Q: The target is a nuclear transport factor 2 family protein from Gammaproteobacteria: MKTVDSRNNWRLIDEMLETETDEWRRHMLLQLKEHVQAECGSDLEALLKTMSSEPRFHIWSANEDTGPKGFEALKQFYSGLIASKSNQFEYAVERIVIGDDTLVTEGELYTPFSGAMLKQMGLPEVDENKHYATSGRAVTFWPFEVDTGKIIGEDIYSLTTDISTAQEVNLNPYTYGGT

The starting minibinder has 74 residues: SPEEENLKYLQKAAENLAKYFLKYKENGDEGLPELVFFLRIMFRYFGKKDIIAVMKEIMDEEDFKEFMEFLKKI

Here is the predicted structure of the unmutated complex.
Amino acid sequence: MKTVDSRNNWRLIDEMLETETDEWRRHMLLQLKEHVQAECGSDLEALLKTMSSEPRFHIWSANEDTGPKGFEALKQFYSGLIASKSNQFEYAVERIVIGDDTLVTEGELYTPFSGAMLKQMGLPEVDENKHYATSGRAVTFWPFEVDTGKIIGEDIYSLTTDISTAQEVNLNPYTYGGT
Amino acid sequence: SPEEENLKYLQKAAENLAKYFLKYKENGDEGLPELVFFLRIMFRYFGKKDIIAVMKEIMDEEDFKEFMEFLKKI
Repeated sequence: MKTVDSRNNWRLIDEMLETETDEWRRHMLLQLKEHVQAECGSDLEALLKTMSSEPRFHIWSANEDTGPKGFEALKQFYSGLIASKSNQFEYAVERIVIGDDTLVTEGELYTPFSGAMLKQMGLPEVDENKHYATSGRAVTFWPFEVDTGKIIGEDIYSLTTDISTAQEVNLNPYTYGGT
Repeated sequence: SPEEENLKYLQKAAENLAKYFLKYKENGDEGLPELVFFLRIMFRYFGKKDIIAVMKEIMDEEDFKEFMEFLKKI
């Protein structure tokens, strides 16, 4: 049984920081690490501090963009994610491309759901007292606002998986600033 | 069939989305995080166009218009 562990989100970032010497390239890696740690660790204030004041996401689904646009929509997006506890995801990043003002991450994304949530999504055979996760390949573009060093958003391209493919998992909880 | 099962999942999820939307209308901001998250998960796994089509079928006309206005904000 897989253990979903948010700490794996920044494992490659830490490895790359051991050899990256350019100040701006290091900044983008550190800012992304801070962003993900705050997100997975349920610190909305710290999370929003990593973002541009005029953020925009592109989240593609069935050729439609469903990503939040603007700061208020972004706050609601993250508030919902944190409240659901699905923010404790594991994006096992296998590759990072460092561009001039954009990071691109590629890897396997494990998104946790309670059995209760999956029942509300129509899955009758799940145990409401257990944890589940969907999994799939994802590529995310992380554009940066060069003047401020802040993240503008996420441009997410993921292989769509059927929600019914969710499998039982263990969760290793993470708290912002914890180990 | 897989198509028939996916439609059943969408139908059940849409019924619960309508409940979240009514709860939001009654309670205001207190219900907003649950509504936004549930809707975002539905976007990811069912697609926006299909969700709107099912919501149009199950909601009355006035509630559906309010739901469509809400979608513009997120």

Where do they meet?

A: Binder helix 2 lies against target residues Q76 to S86, F113, M117 and M121. Helix 1 covers the target's Q120 to L123, and helix 3 reaches its loop at E64 and T66. All structures and outcomes here come from comparing computed models, not from measurement.

Q: What does K12E do in helix 1?

A: K12 rests against target G122, and the replacement ranks worse. Glutamate keeps that contact, so the contacts leave the loss unexplained. The starting design remains the reference, meaning the best so far.

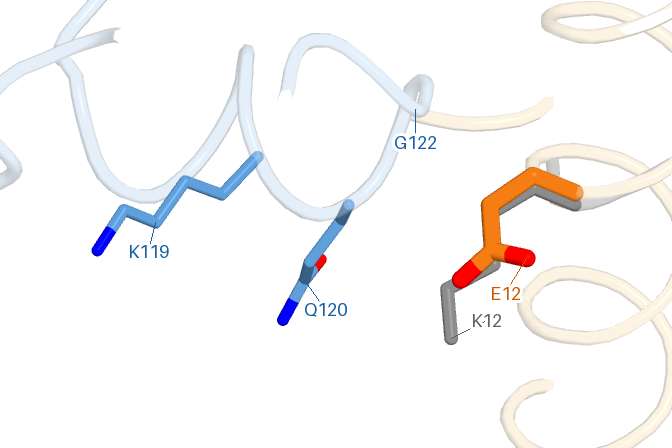
K12E beside target Q120 and G122, with the old side chain gray, the new one orange and target residues blue. These views use one predicted model apiece and draw its polar contacts as dashes; the text counts only contacts that most of the models share.

Q: What about R40P, I41R and Y45M together in helix 2?

A: On the target, R40 touches T66, P68 and F77; I41 meets F113 and M121; and Y45 contacts F113, T134 and I163. Predicted affinity falls sharply, and the binder cannot be placed reliably. Proline may break the helix and arginine may bury a charge, but the trial cannot separate these effects.

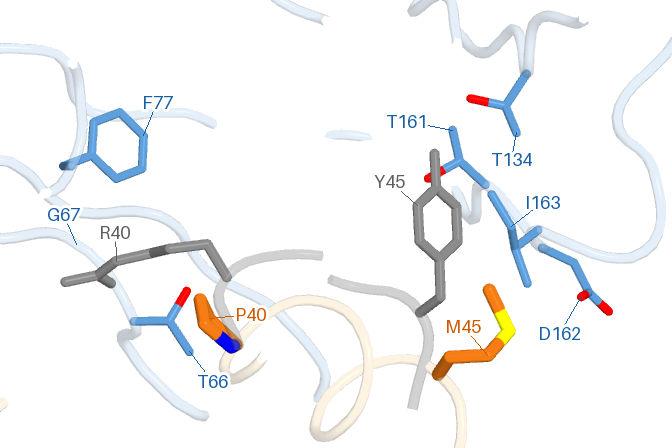
R40P and Y45M near target T66, F77, T134 and I163.

Q: And R40Y alone?

A: R40 hydrogen-bonds to the target's T66 backbone and lies against P68 and F77. With tyrosine, the modelled interface improves. The ring meets all three plus G67, probably suiting this flat, partly nonpolar patch better than a flexible charged chain. R40Y joins the reference.

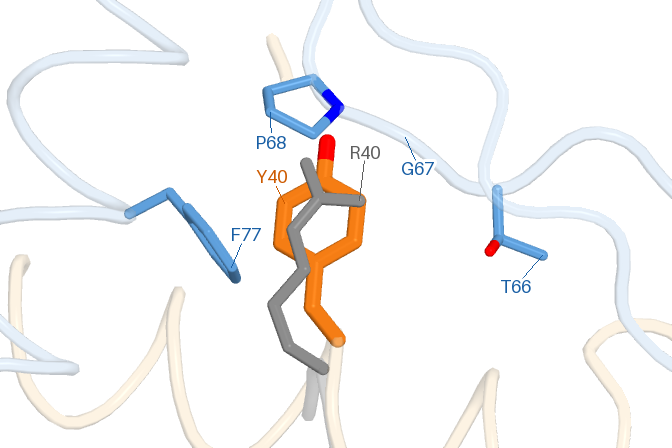
R40Y with target T66, G67, P68 and F77.

Q: How does Y45H fare?

A: Y45 hydrogen-bonds to target T134 and nestles among F113, M121 and T161 to I163. The design ranks far worse. Histidine retains only M121 and I163, and binder R44 loses target T161. The smaller ring seems too short to fill the pocket or reach T134.

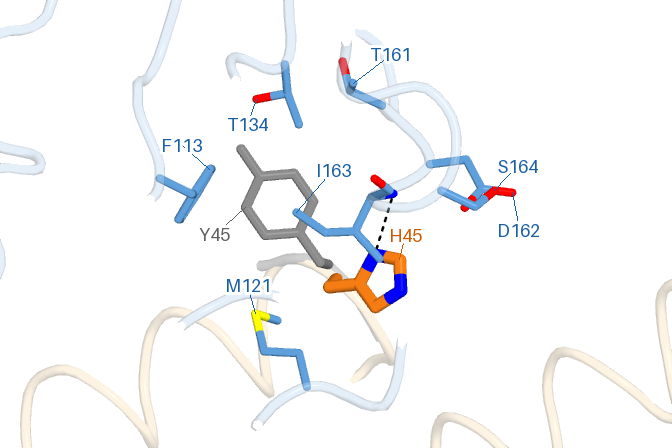
Y45H among target F113, M121, T134 and I163.

Q: What happens next door with R44M?

A: R44 touches target T161, and its backbone bonds to both S61 and T161. Predicted affinity falls. Methionine keeps the S61 bond and finds target I59 but loses T161, suggesting that a long polar side chain fits this hydroxyl-rich area better.

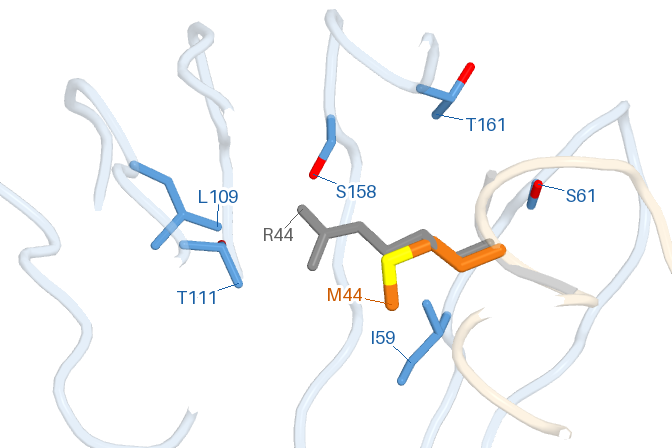
R44M near target I59, S61, T111 and T161.

Q: And Y9R, back in helix 1?

A: Y9 sits against target G122, L123 and S164. This replacement ranks better and is carried forward. Arginine keeps only G122 and L123, so its own contacts do not explain the gain. Shifts elsewhere may contribute: binder M42 and F46 regain target M121, and R44 bonds to target T111.

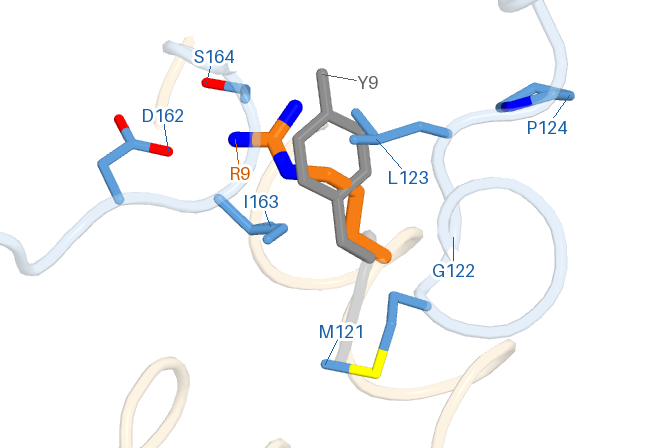
Y9R beside target G122, L123, D162 and S164.

Q: Suppose R9Q, F37Y and F38A come together?

A: R9 touches target G122 and L123. In helix 2, F37 meets the target's G80, L81, S84, S86 and M117, while F38 covers M117, Q120 and M121. The modelled interface deteriorates badly. Y37 adds a bond to target S86, but Q9 loses G122 and A38 only grazes M117. Stripping cover from the methionines is a plausible cause, though it is not isolated.

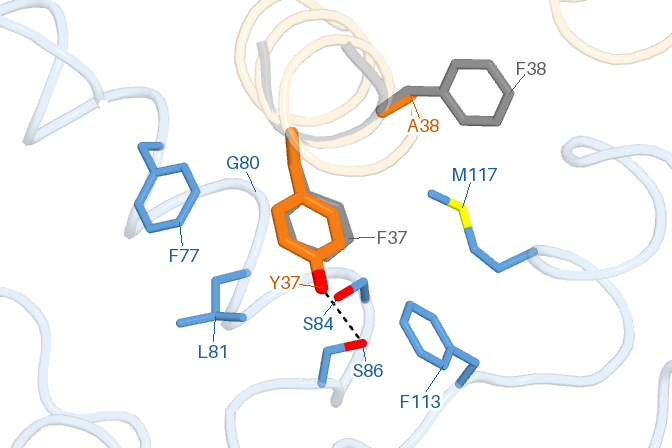
F37Y and F38A with target G80, L81, S86 and M117.

Q: What does K49R do in helix 3?

A: K49 bonds through its backbone to target E64. The ranking hardly moves, so the reference stands. Arginine merely brushes E64, and keeping the positive charge may be why little changes.

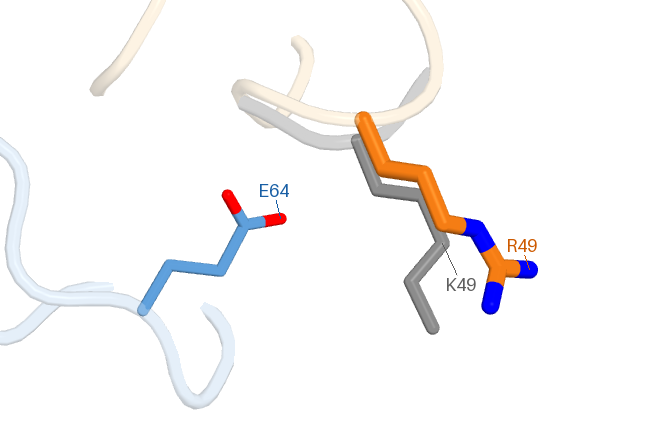
K49R beside target E64.

Q: How about R44N, Y45H and I74V?

A: R44 bonds to target S61 and T111, Y45 fills the pocket at T134, and the terminal I74 skims G67 to K69 and A73. Predicted affinity falls steeply. N44 bonds to S61 but loses T111, H45 keeps only target I163, and V74 stays peripheral. Given its earlier result alone, Y45H probably accounts for much of this.

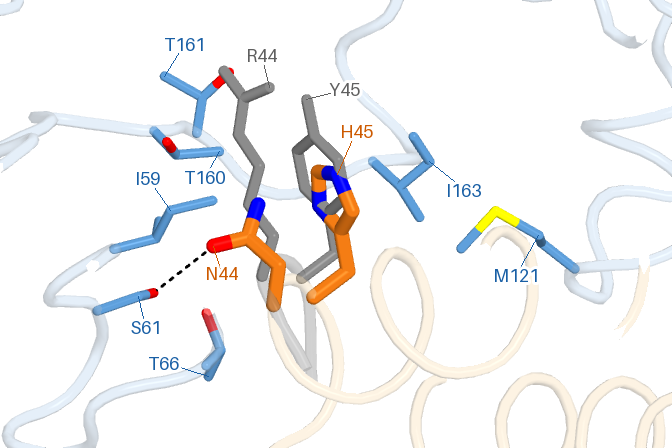
R44N and Y45H near target S61, T161 and I163.

Q: And L32V, F38I and F46Y, all in helix 2?

A: L32 touches target Q76, F38 covers M117, Q120 and M121, and F46 also meets M121. Predicted affinity holds about level, and none is kept. V32 loses its contact and I38 gives up M121, while Y46 adds a bond to the M121 backbone. Gains and losses may cancel.

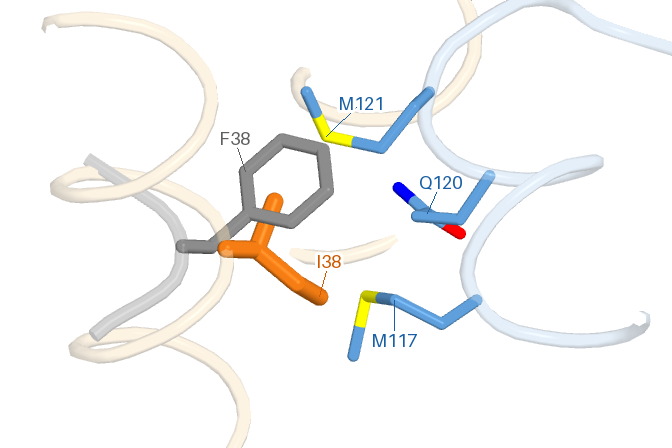
F38I against target M117, Q120 and M121.

Q: What comes of F37G, K48L and K49R?

A: F37 lies on the target helix around G80, K48 on target T66, and K49 bonds to E64. Predicted affinity rises, and all three enter the reference. G37 makes little contact, but L48 rests on E64 and T66 and bonds through its backbone to target S61. R49 forms a salt bridge with E64, as does binder R9 with target D162. Removing the ring may let the binder settle differently. K49R alone was neutral, so the gain appears to need at least one of its companions.

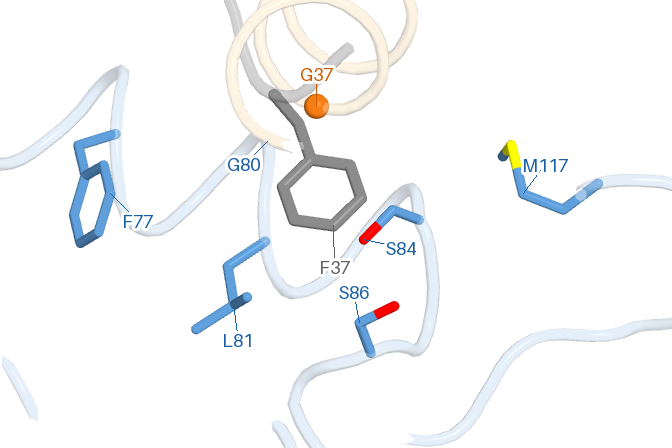
F37G facing target G80, L81, S84 and S86.

Q: What about N16Y in helix 1?

A: N16 touches target Q120 and bonds to its backbone. The design ranks about the same, leaving the reference in place. Tyrosine keeps the contact without the bond, and ring packing perhaps compensates.

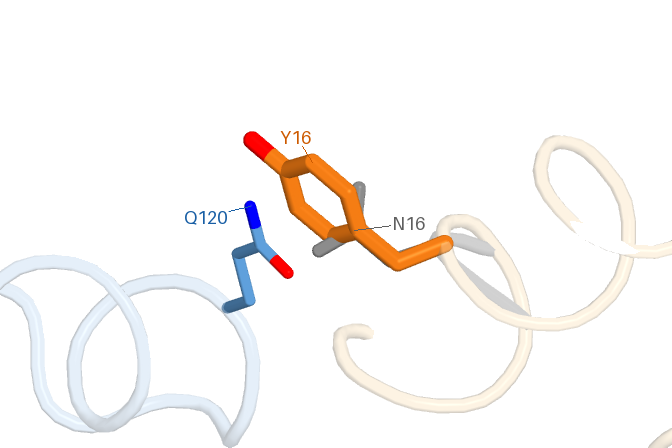
N16Y beside target Q120.

Q: And A13Y, L32A and L48V?

A: A13 meets target M121, L32 meets Q76, and L48 holds S61, E64 and T66. The modelled interface deteriorates greatly. Y13 spreads over target M121 to L123, while binder R9 loses G122 and L123. A32 has no stable partner, and V48 makes only a backbone bond to E64. Crowding at helix 1 and poorer loop packing could both contribute.

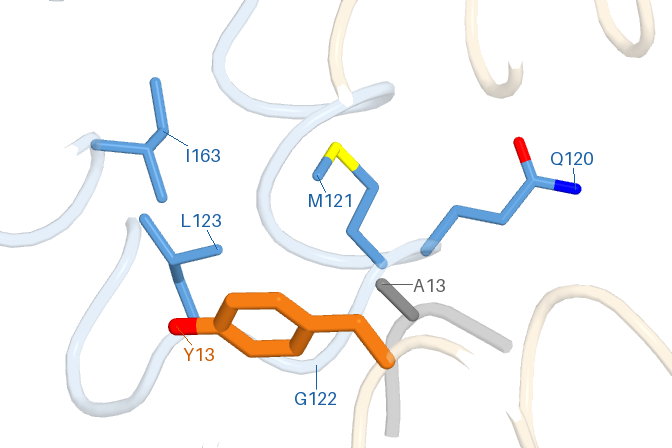
A13Y with target M121, G122 and L123.

Q: What does E66D do in helix 4?

A: Binder E66 has no lasting contact with the target. Predicted affinity is essentially unchanged, as is the reference. Aspartate also makes no lasting contact, which likely explains the result.

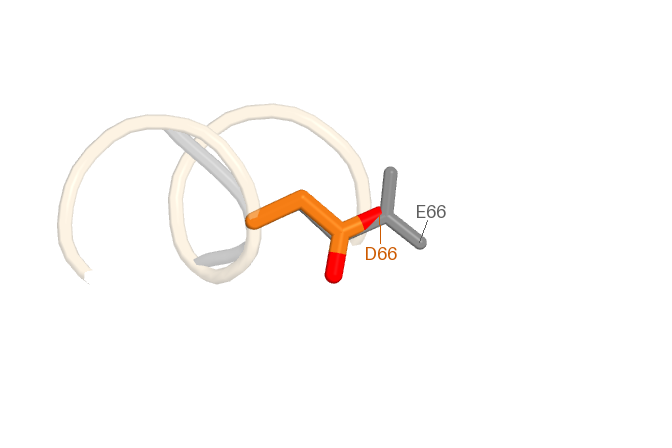
E66D, with no target residue near enough to draw.

Q: And N16M?

A: The reference still has N16 bonded to the target's Q120 backbone. The modelled interface is about as good as before, and the replacement is not kept. Like tyrosine, methionine touches Q120 without that bond, which suggests the bond is dispensable.

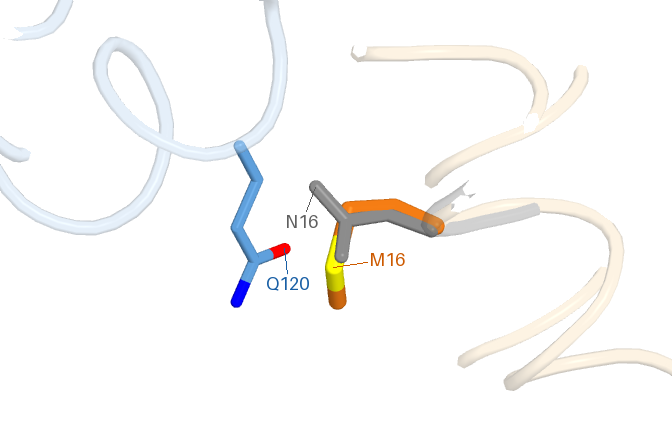
N16M beside target Q120.

Q: Which design is best overall?

A: The one carrying Y9R, F37G, R40Y, K48L and K49R ranks far better than the start and has a confidently predicted interface: SPEEENLKRLQKAAENLAKYFLKYKENGDEGLPELVGFLYIMFRYFGLRDIIAVMKEIMDEEDFKEFMEFLKKI

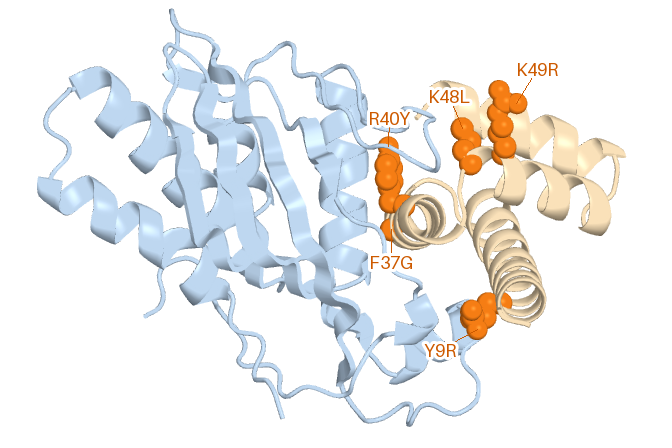
The whole final complex, target pale blue and binder pale orange, with side chains that differ from the start as orange spheres.

Q: So what does this target want from a binder?

A: The predictions favor a helix 2 with tyrosine at 40 against target T66 and F77, arginine at 44 reaching T111, and tyrosine at 45 filling the pocket by F113 and T134. Nonpolar binder residues F38, I41 and M42 cover the target's methionine patch. At the edges, they favor arginine at 9 and lysine over glutamate at 12, along with G37, L48 and R49 as a set. Binder positions 16 and 66 tolerate the replacements tried.

They argue against histidine at 45 and methionine at 44. Proline at 40, charge at 41, alanine at 38 and bulk at 13 also look risky, though each appears only in combination with other replacements.